Antibody Fv design against a Flavobacteriia YopX domain protein

The starting design is an antibody Fv set against a YopX protein domain-containing protein from Flavobacteriia, possibly one domain of a longer chain.

Target: MTLPDEKRFRLRKDERVVGYMRQLGKESYFFSKDSFWWTGRKIQYEQIDEWTGYFDKNRSPIYEWDIIHFKVDPDGQSEEGVVLWESNQKRFVIRKVREAIHFPFETDGLQLFDQRQLEVFSYLFINPELIDDLGLSDS

Starting design: VH: EVQLVQSGAEVKKPGSSVKVSCKASGGTFSDSIINWVRQAPGQGLEWMGGILLEFGITNYAQKFQGRVTITADESTSTAYMELSSLRSEDTAVYFCARGPVVPPGDSYIWGQGTMVTVSS VL: QSVLTQPPSASGTPGLRVTISCSGSSSNSGDYIFNWYQHLPGTAPKLLIHSDNKRPSGVPDRFSGSKSGTSASLAISGLQSEDEADYYCAANDNRLKAKVFGGGTKLTVL

Predicted structure:
């Protein structure tokens, strides 16, 4: 059962994933790296990546700082984008790797991408040159 | 109302396999953990393994690693446990149990149990 | 050998209080989160306590749980004859990557 107020996070120490957290209201629940084991205690971490609420074509959750293949047109060419939080609009977006073009996951409640159009294949936190190119190095 | 209904009792020969089903009715199937627990005659409860349904991630108790396979079919809201290379010691009642991932509770709804008898 | 140790039996008097202990291995320094199950012969187990001390809806408040370190306790106050059952503690063991059950305690109401 997916709860409406649940938030999910990937937990990192820099390039290393150390676990996951689900937050329901004021309560936080921590899980091992395989997502299966409730640890019963807080996992120490340095960064978090929030789950966008969306899955890719392999049923993998899409998190902030994922690098994905995506198709604007379902029958069109696959492109590469980085998943980022857009603070001024308070939403997750797909930023093209080589262009300053953003696509939200939804507009006015309408989902813009079917999960079959999305595929996680890498992560920003293991791509330091791209972090630098996007101006995210001192976050 | 949420319920788990398991397949019926089975009598098996040593060396064969058994596949027990566990069908959920009511409620949301996909954001759950399904665990399989057995109880041999005169013994306590023993965890065999489980599946995190949303991702299809499985984990098995070391004792059963290599002999147990847990799967699920979301379209029919049914989980399965298959135990191979059966021995007389595998005679037991097999339970499935469903609980939410968050808040973590191991299991709050149990199936009725499936008696599996292994005899020659 | 069970990772969680329970006394094999316990007895109590109707109307009074009984406690059932559950001890984790001293070699496991992790925090356990304990569940308790009631198991009546011929039926499915029933969840009594989750998250150490929380009761699911429909469980009477005379059942309570507590935790101290790697040990847990189930208390039953106002003991009734229908409380005669097997009681199991359970937890996730992160070292073993397994869910573990105690050996069970047969409660007799005298």
């Amino acid at each position: 059962m997916t709860l409406p107020d649940e938030k999910r996070f990937r937990l990192r120490k820099d390039e290393r994933v150390v676990g996951y957290m689900r937050q329901l209201g004021k309560e936080s629940y921590f899980f091992s790296k395989d997502s299966f084991w409730w640890t019963g205690r807080k996992i120490q971490y340095e960064q978090i990546d929030e789950w966008t609420g969306y899955f890719d074509k392999n049923r993998s959750p899409i998190y902030e700082w994922d690098i994905i293949h995506f198709k604007v047109d379902p029958d069109g060419q696959s492109e590469e984008g980085v998943v980022l939080w857009e603070s001024n609009q308070k939403r997750f977006v797909i930023r093209k790797v080589r262009e300053a073009i953003h696509f939200p996951f939804e507009t006015d409640g309408l989902q813009l991408f079917d999960q079959r159009q999305l595929e996680v294949f890498s992560y920003l936190f293991i791509n330091p040159e791209l972090i630098d190119d996007l101006g995210l190095s001192d976050s | 109302e949420v319920q788990l209904v398991q397949s019926g009792a089975e009598v098996k020969k040593p060396g064969s396999s058994v596949k027990v089903s566990c069908k959920a009715s009511g409620g949301t199937f996909s954001d759950s953990i399904i665990n399989w627990v057995r109880q041999a005659p005169g013994q306590g409860l023993e965890w065999m393994g489980g599946i995190l349904l949303e991702f299809g991630i499985t984990n098995y108790a070391q004792k059963f690693q290599g002999r147990v396979t847990i799967t699920a079919d979301e379209s029919t809201s049914t989980a399965y446990m298959e135990l191979s290379s059966l021995r007389s010691e595998d005679t037991a009642v097999y339970f499935c149990a469903r609980g939410p991932v968050v808040p973590p509770g191991d299991s709050y709804i149990w199936g009725q149990g499936t008696m599996v008898t292994v005899s020659s | 050998q069970s990772v969680l140790t329970q006394p094999p039996s316990a007895s109590g008097t109707p109307g009074l209080r009984v406690t059932i202990s559950c001890s984790g291995s001293s070699s496991n320094s992790g925090d356990y989160i304990f569940n308790w199950y009631q198991h009546l012969p011929g039926t499915a187990p029933k969840l009594l306590i989750h998250s150490d001390n929380k009761r699911p809806s429909g469980v009477p408040d005379r059942f309570s749980g507590s935790k101290s370190g790697t040990s847990a306790s189930l208390a039953i106050s106002g003991l009734q004859s229908e409380d005669e059952a097997d009681y199991y503690c359970a937890a996730n063991d992160n070292r073993l990557k397994a869910k573990v059950f105690g050996g069970g305690t047969k409660l007799t109401v005298l």

Binder residues carry HC or LC for the heavy or light chain and are numbered sequentially along each chain; unprefixed residues belong to the target. Every structure and every effect on binding described here is computed, not measured.

The Fv sits across a surface rich in aromatic residues and arginines. HC Leu52 and HC Asn59 lie against Phe36, while HC Trp47, HC Asn59, LC Asn92 and LC Lys97 surround Trp37. The third heavy-chain loop covers Arg22, Leu24, Tyr29, Phe31 and Trp38. Salt bridges join HC Glu54 to Arg8 and Arg22, HC Asp31 to Arg22, and HC Glu74 to Arg59. Each variant is built on and compared with the incumbent, the best design so far.

1. HC Glu54Asp + LC Ala98Tyr is predicted to impair binding. In the incumbent, HC Glu54 pairs with Arg8 and Arg22 and rests on Phe55, while LC Ala98 grazes Trp37. The variant has no reliable placement, so the cause is uncertain: the shorter acid may not reach the arginines, or tyrosine may crowd Trp37.

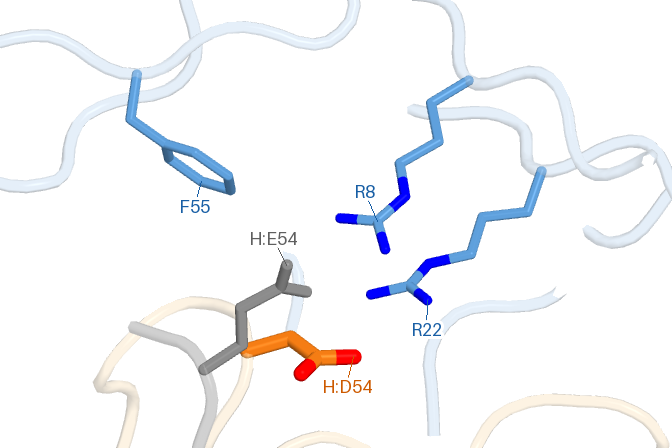
HC Glu54Asp is overlaid on the incumbent's pose near Arg8, Arg22 and Phe55, with the old side chain gray, the new one orange and target residues blue. Throughout, dashed lines are the polar contacts of just the one model drawn; the discussion ignores those that don't recur across predictions.

2. With HC Asp31Trp + HC Pro104Ile + LC Ala98Leu, the modelled interface deteriorates. The replacements remove an acid paired with Arg22 and a proline lying against Tyr29 and Trp38, and add bulk beside Trp37. Lost charge or loop rigidity could be responsible, but the new contacts cannot be assigned.

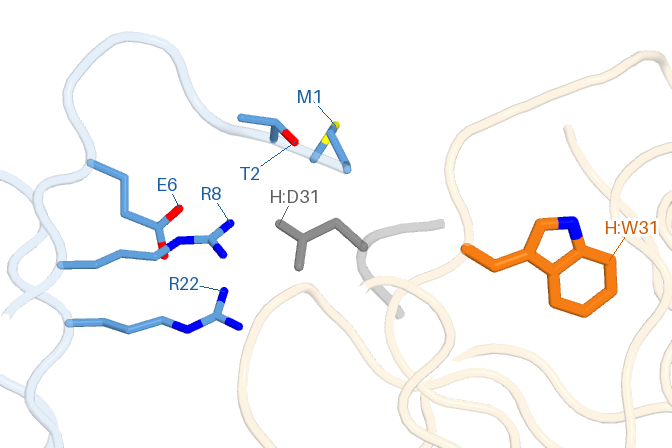
HC Asp31Trp is overlaid on the incumbent's pose with Met1, Thr2, Glu6, Arg8 and Arg22.

3. HC Thr58Ile + LC Asn94Asp is predicted to improve binding greatly, and this variant becomes the incumbent. LC Asn94 only skims Trp37, Trp38 and Thr39, whereas the similarly sized aspartate settles against Trp37 and forms a salt bridge with Arg41. LC Asp31 also gains packing against Arg41, though HC Val102 leaves Arg22 and Phe31. HC position 58 has no consistent contact before or after, so the new charge pair is the likelier cause, although it is not isolated.

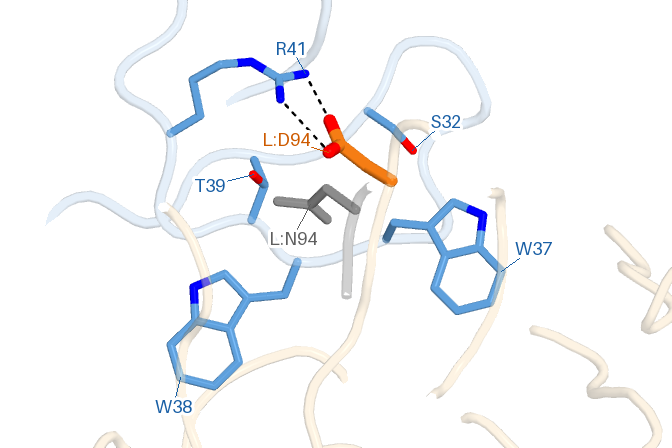
LC Asn94Asp is shown with Ser32, Trp37, Trp38, Thr39 and Arg41.

4. For LC Asp31Trp + LC Ala98Leu + LC Lys99Phe, the modelled interface deteriorates sharply. The incumbent's LC Asp31 makes a salt bridge with Arg41 and a backbone hydrogen bond with Gly40; the other replaced residues just reach Trp37. No dependable pose emerges. Losing an acid beside Arg41 and crowding Trp37 are both plausible costs.

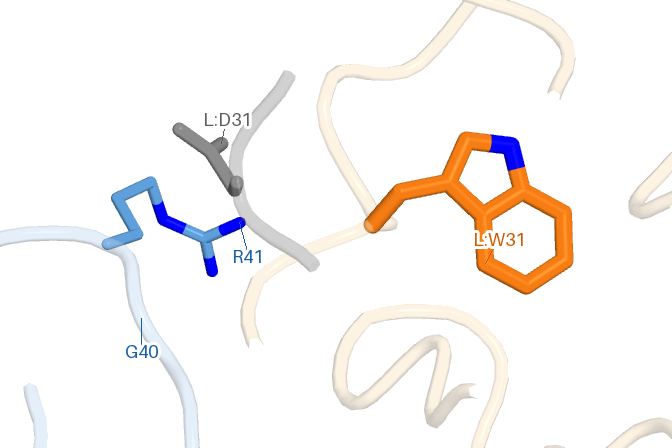
LC Asp31Trp is overlaid on the incumbent's pose beside Gly40 and Arg41.

5. HC Asn59Met + LC Asp94Tyr is predicted to impair binding severely. Methionine keeps the packing against Phe36 and Trp37 but loses asparagine's hydrogen bond to Asp34. Tyrosine spreads over Trp37, Trp38 and Thr39 but gives up the Arg41 salt bridge, and the Fv shifts. Broader packing apparently does not compensate for these polar interactions.

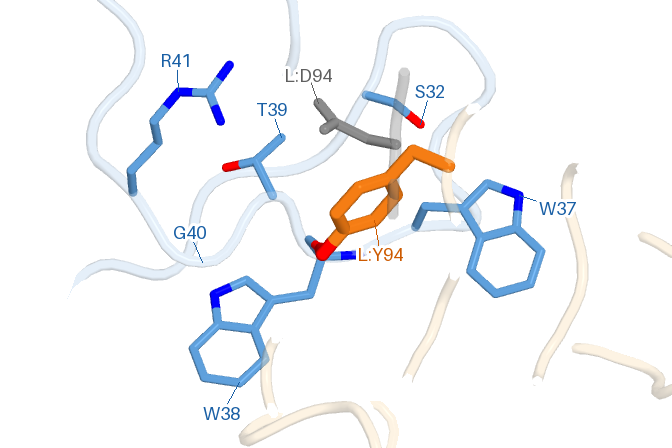
LC Asp94Tyr is shown with Ser32 and the stretch from Trp37 to Arg41.

6. Under HC Asn59Met + HC Val102Met + LC Asn92Leu, the modelled interface deteriorates greatly. In the incumbent, HC Asn59 hydrogen-bonds to Asp34, both asparagines line Trp37, and HC Val102 meets Tyr29. The variant cannot be placed with confidence, but the result suggests that simply making these contacts more hydrophobic does not suit the site.

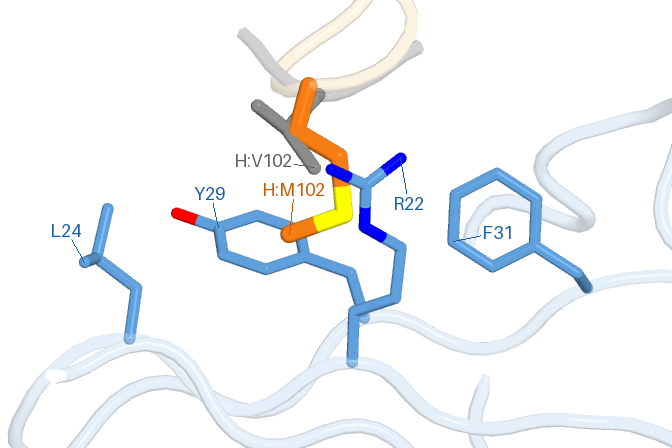
HC Val102Met is shown with Arg22, Leu24, Tyr29 and Phe31.

7. HC Thr28Leu + HC Pro103Lys is predicted to impair binding heavily. HC Thr28 has no lasting contact in the incumbent, while HC Pro103 lies against Tyr29 and Trp38. Exchanging a rigid ring for a flexible, charged chain may unsettle the loop, though there is no trustworthy pose to confirm this.

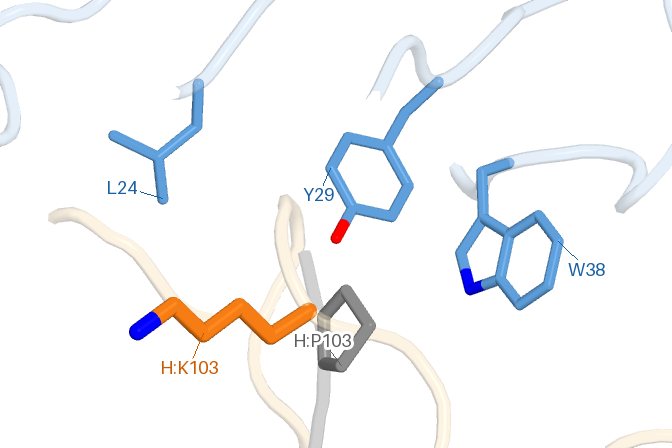
HC Pro103Lys is shown with Leu24, Tyr29 and Trp38.

8. With HC Gly50Val + HC Leu52Phe + HC Val102Pro, the modelled interface deteriorates severely. HC Gly50 sits at the edge of Phe36 and HC Leu52 directly against it, so enlarging both may overfill that space. Proline could also distort the loop where HC Val102 meets Tyr29. The variant's placement is too uncertain to separate these possibilities.

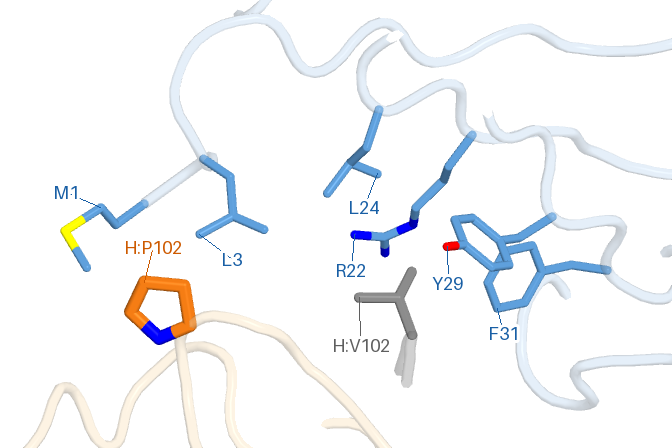
HC Val102Pro is overlaid on the incumbent's pose with Met1, Leu3, Arg22, Leu24, Tyr29 and Phe31.

9. HC Val102Phe + LC Ala98Asn is predicted to improve binding, and both replacements are carried forward. Where valine meets only Tyr29, phenylalanine reaches Leu3, Glu6, Arg22, Leu24, Tyr29 and Phe31. LC position 98 remains marginal to Trp37, so the ring filling this largely hydrophobic patch is the probable, though unseparated, cause. The gain comes despite HC Glu54 losing Arg22 and Phe55.

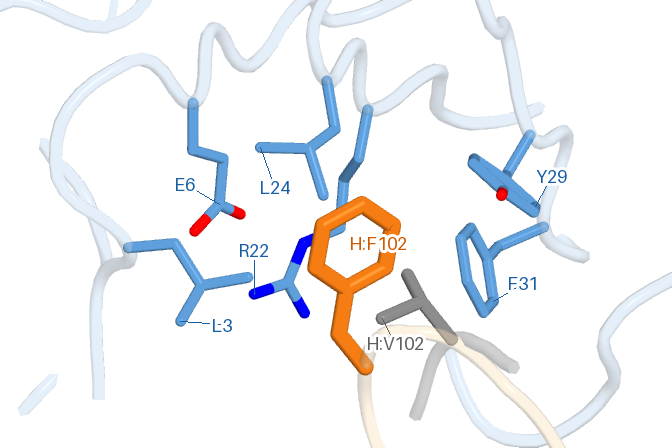
HC Val102Phe is shown with Leu3, Glu6, Arg22, Leu24, Tyr29 and Phe31.

10. For HC Ile57Leu + HC Pro100Arg + LC Asp94Asn, the modelled interface deteriorates sharply. The neutral amide at LC position 94 loses the Arg41 salt bridge and loosens from Trp37 and Thr39. HC position 57 trades packing against Asp34 for glancing contacts. HC position 100 has no regular target partner either way, but removing proline could alter the loop. The lost charge pair is the most visible suspect.

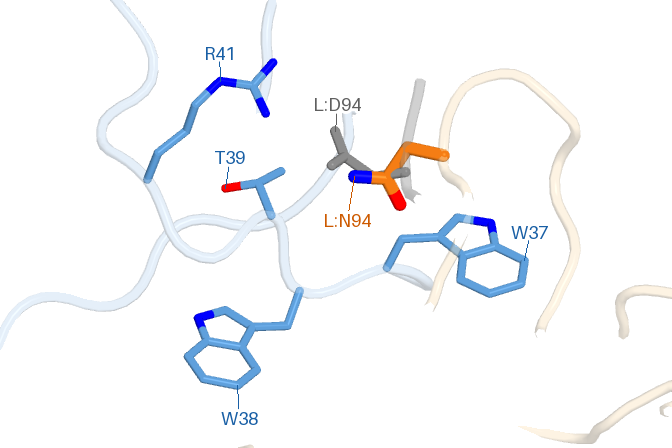
LC Asp94Asn is shown with Trp37, Trp38, Thr39 and Arg41.

11. With HC Phe55Tyr + HC Gly56Ser + HC Ile57Leu, the modelled interface improves, giving a new incumbent. Tyrosine keeps the contact with Pro61, adds Ser35 and target Phe55, and hydrogen-bonds to Arg8, presumably through its hydroxyl. Serine rests against Arg59, where glycine has no stable contact, and leucine meets Ser35 instead of isoleucine's Asp34. HC Glu54 regains Arg22 and Phe55, and the HC Leu53 backbone hydrogen-bonds to Arg59. The loop seems to seat better as a whole, and no single replacement can be credited.

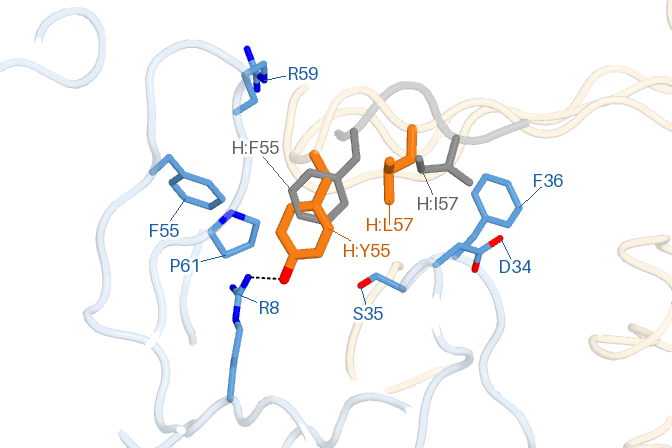
HC Phe55Tyr and HC Ile57Leu are shown with target Arg8, Asp34, Ser35, Phe36, Phe55, Arg59 and Pro61.

12. HC Thr28Ser + LC Asp94Asn is predicted to impair binding. Serine forfeits only a faint touch on Met1. Asparagine again drops the Arg41 salt bridge and the close fit to Trp37 and Thr39; elsewhere, HC Glu54 loses Arg22. Together with variants 3 and 10, this supports the inference that charge matters at LC position 94.

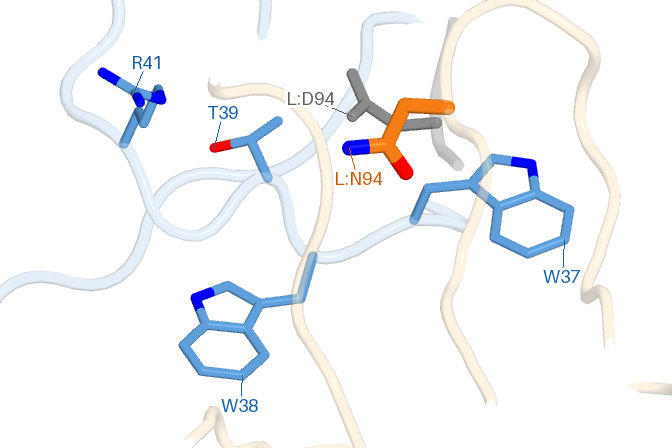
LC Asp94Asn is drawn beside Trp37, Trp38, Thr39 and Arg41.

13. Under HC Val101Gly + LC Asn92Gly + LC Asn98Ala, the modelled interface deteriorates. HC position 101 loses light contact with Arg22 and Phe31, LC position 92 loses most of its hold on Trp37, and LC position 98 stays peripheral. Thinner packing and the flexibility of glycine may both contribute.

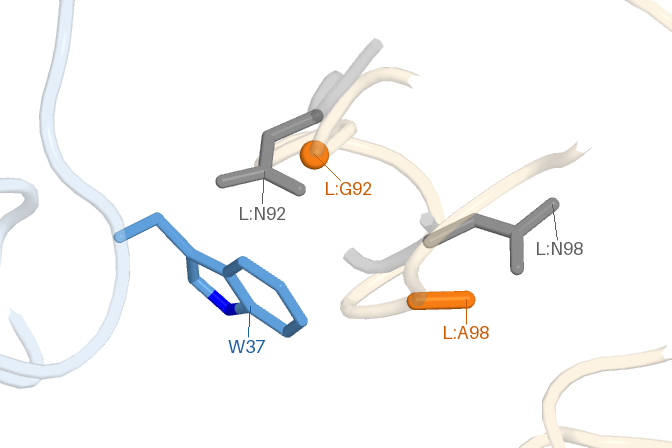
LC Asn92Gly and LC Asn98Ala are shown with Trp37.

14. HC Pro104Tyr + LC Asp94His is predicted to impair binding greatly. The incumbent's proline fits against Tyr29 and Trp38, where tyrosine may be too large, and histidine cannot supply aspartate's negative charge to Arg41. Without a credible pose, both explanations remain tentative.

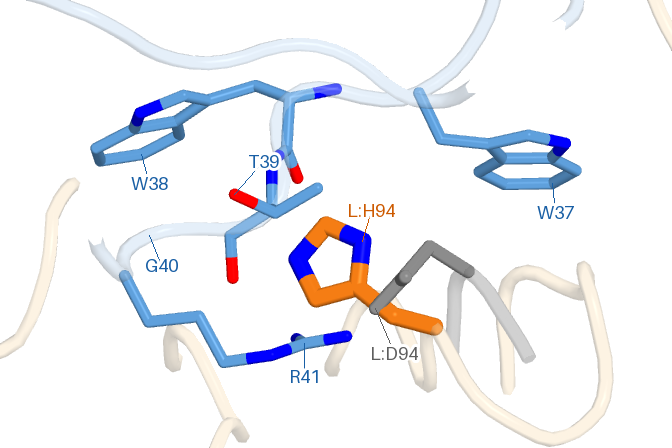
LC Asp94His is overlaid on the incumbent's pose with Trp37, Trp38, Thr39, Gly40 and Arg41.

15. With HC Leu53Tyr + LC Arg95Tyr, the modelled interface deteriorates. HC position 53 keeps its backbone hydrogen bond to Arg59, and replacing LC Arg95 removes a positive charge close to Arg41, so the local contacts do not explain the result. Elsewhere, HC Glu54 loses Arg22, HC Pro103 leaves Leu3, and HC Asp31 approaches the like-charged Glu6, which may indicate an indirect cost.

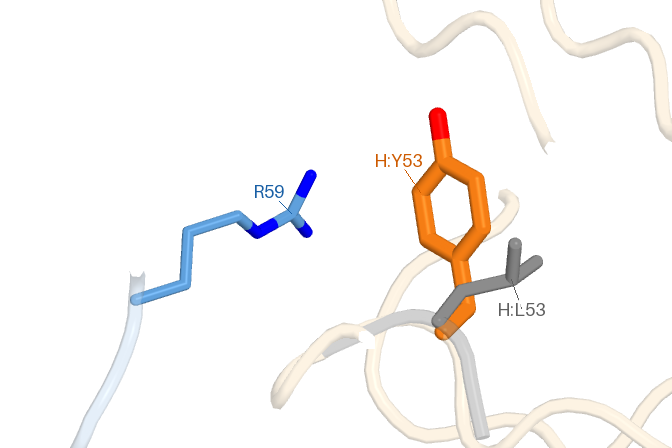
HC Leu53Tyr is shown with Arg59.

The best design overall is variant 11, which carries HC Phe55Tyr + HC Gly56Ser + HC Ile57Leu + HC Thr58Ile + HC Val102Phe + LC Asn94Asp + LC Ala98Asn. Its interface is modelled with confidence, and it is predicted to bind far better than the starting design.

Final design: VH: EVQLVQSGAEVKKPGSSVKVSCKASGGTFSDSIINWVRQAPGQGLEWMGGILLEYSLINYAQKFQGRVTITADESTSTAYMELSSLRSEDTAVYFCARGPVFPPGDSYIWGQGTMVTVSS VL: QSVLTQPPSASGTPGLRVTISCSGSSSNSGDYIFNWYQHLPGTAPKLLIHSDNKRPSGVPDRFSGSKSGTSASLAISGLQSEDEADYYCAANDDRLKNKVFGGGTKLTVL

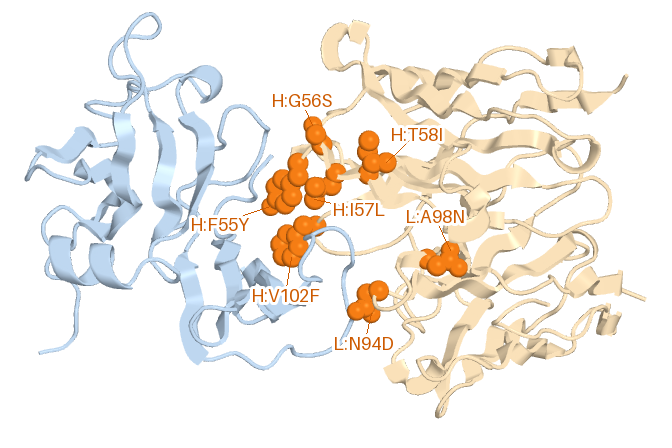
The whole final complex is shown with the target pale blue, the binder pale orange and side chains that differ from the start as orange spheres.

The predictions favor acids facing the target's arginines, most consistently LC Asp94 at Arg41, with LC Asp31 nearby and HC Glu54 at Arg8 and Arg22. HC Glu74 also pairs with Arg59, but is untested. They favor an aromatic ring at HC position 102 for the patch around Leu24, Tyr29 and Phe31, and tyrosine, serine and leucine together at HC positions 55 to 57. Around Phe36, Trp37 and Trp38, they favor keeping HC Leu52, HC Asn59, LC Asn92 and the prolines at HC positions 103 and 104. They disfavor neutralizing the light-chain acids, shortening HC Glu54, replacing those prolines, trimming contact residues to glycine, and adding hydrophobic bulk around Phe36 and Trp37. Because every variant combines replacements, each preference for a single position remains an inference.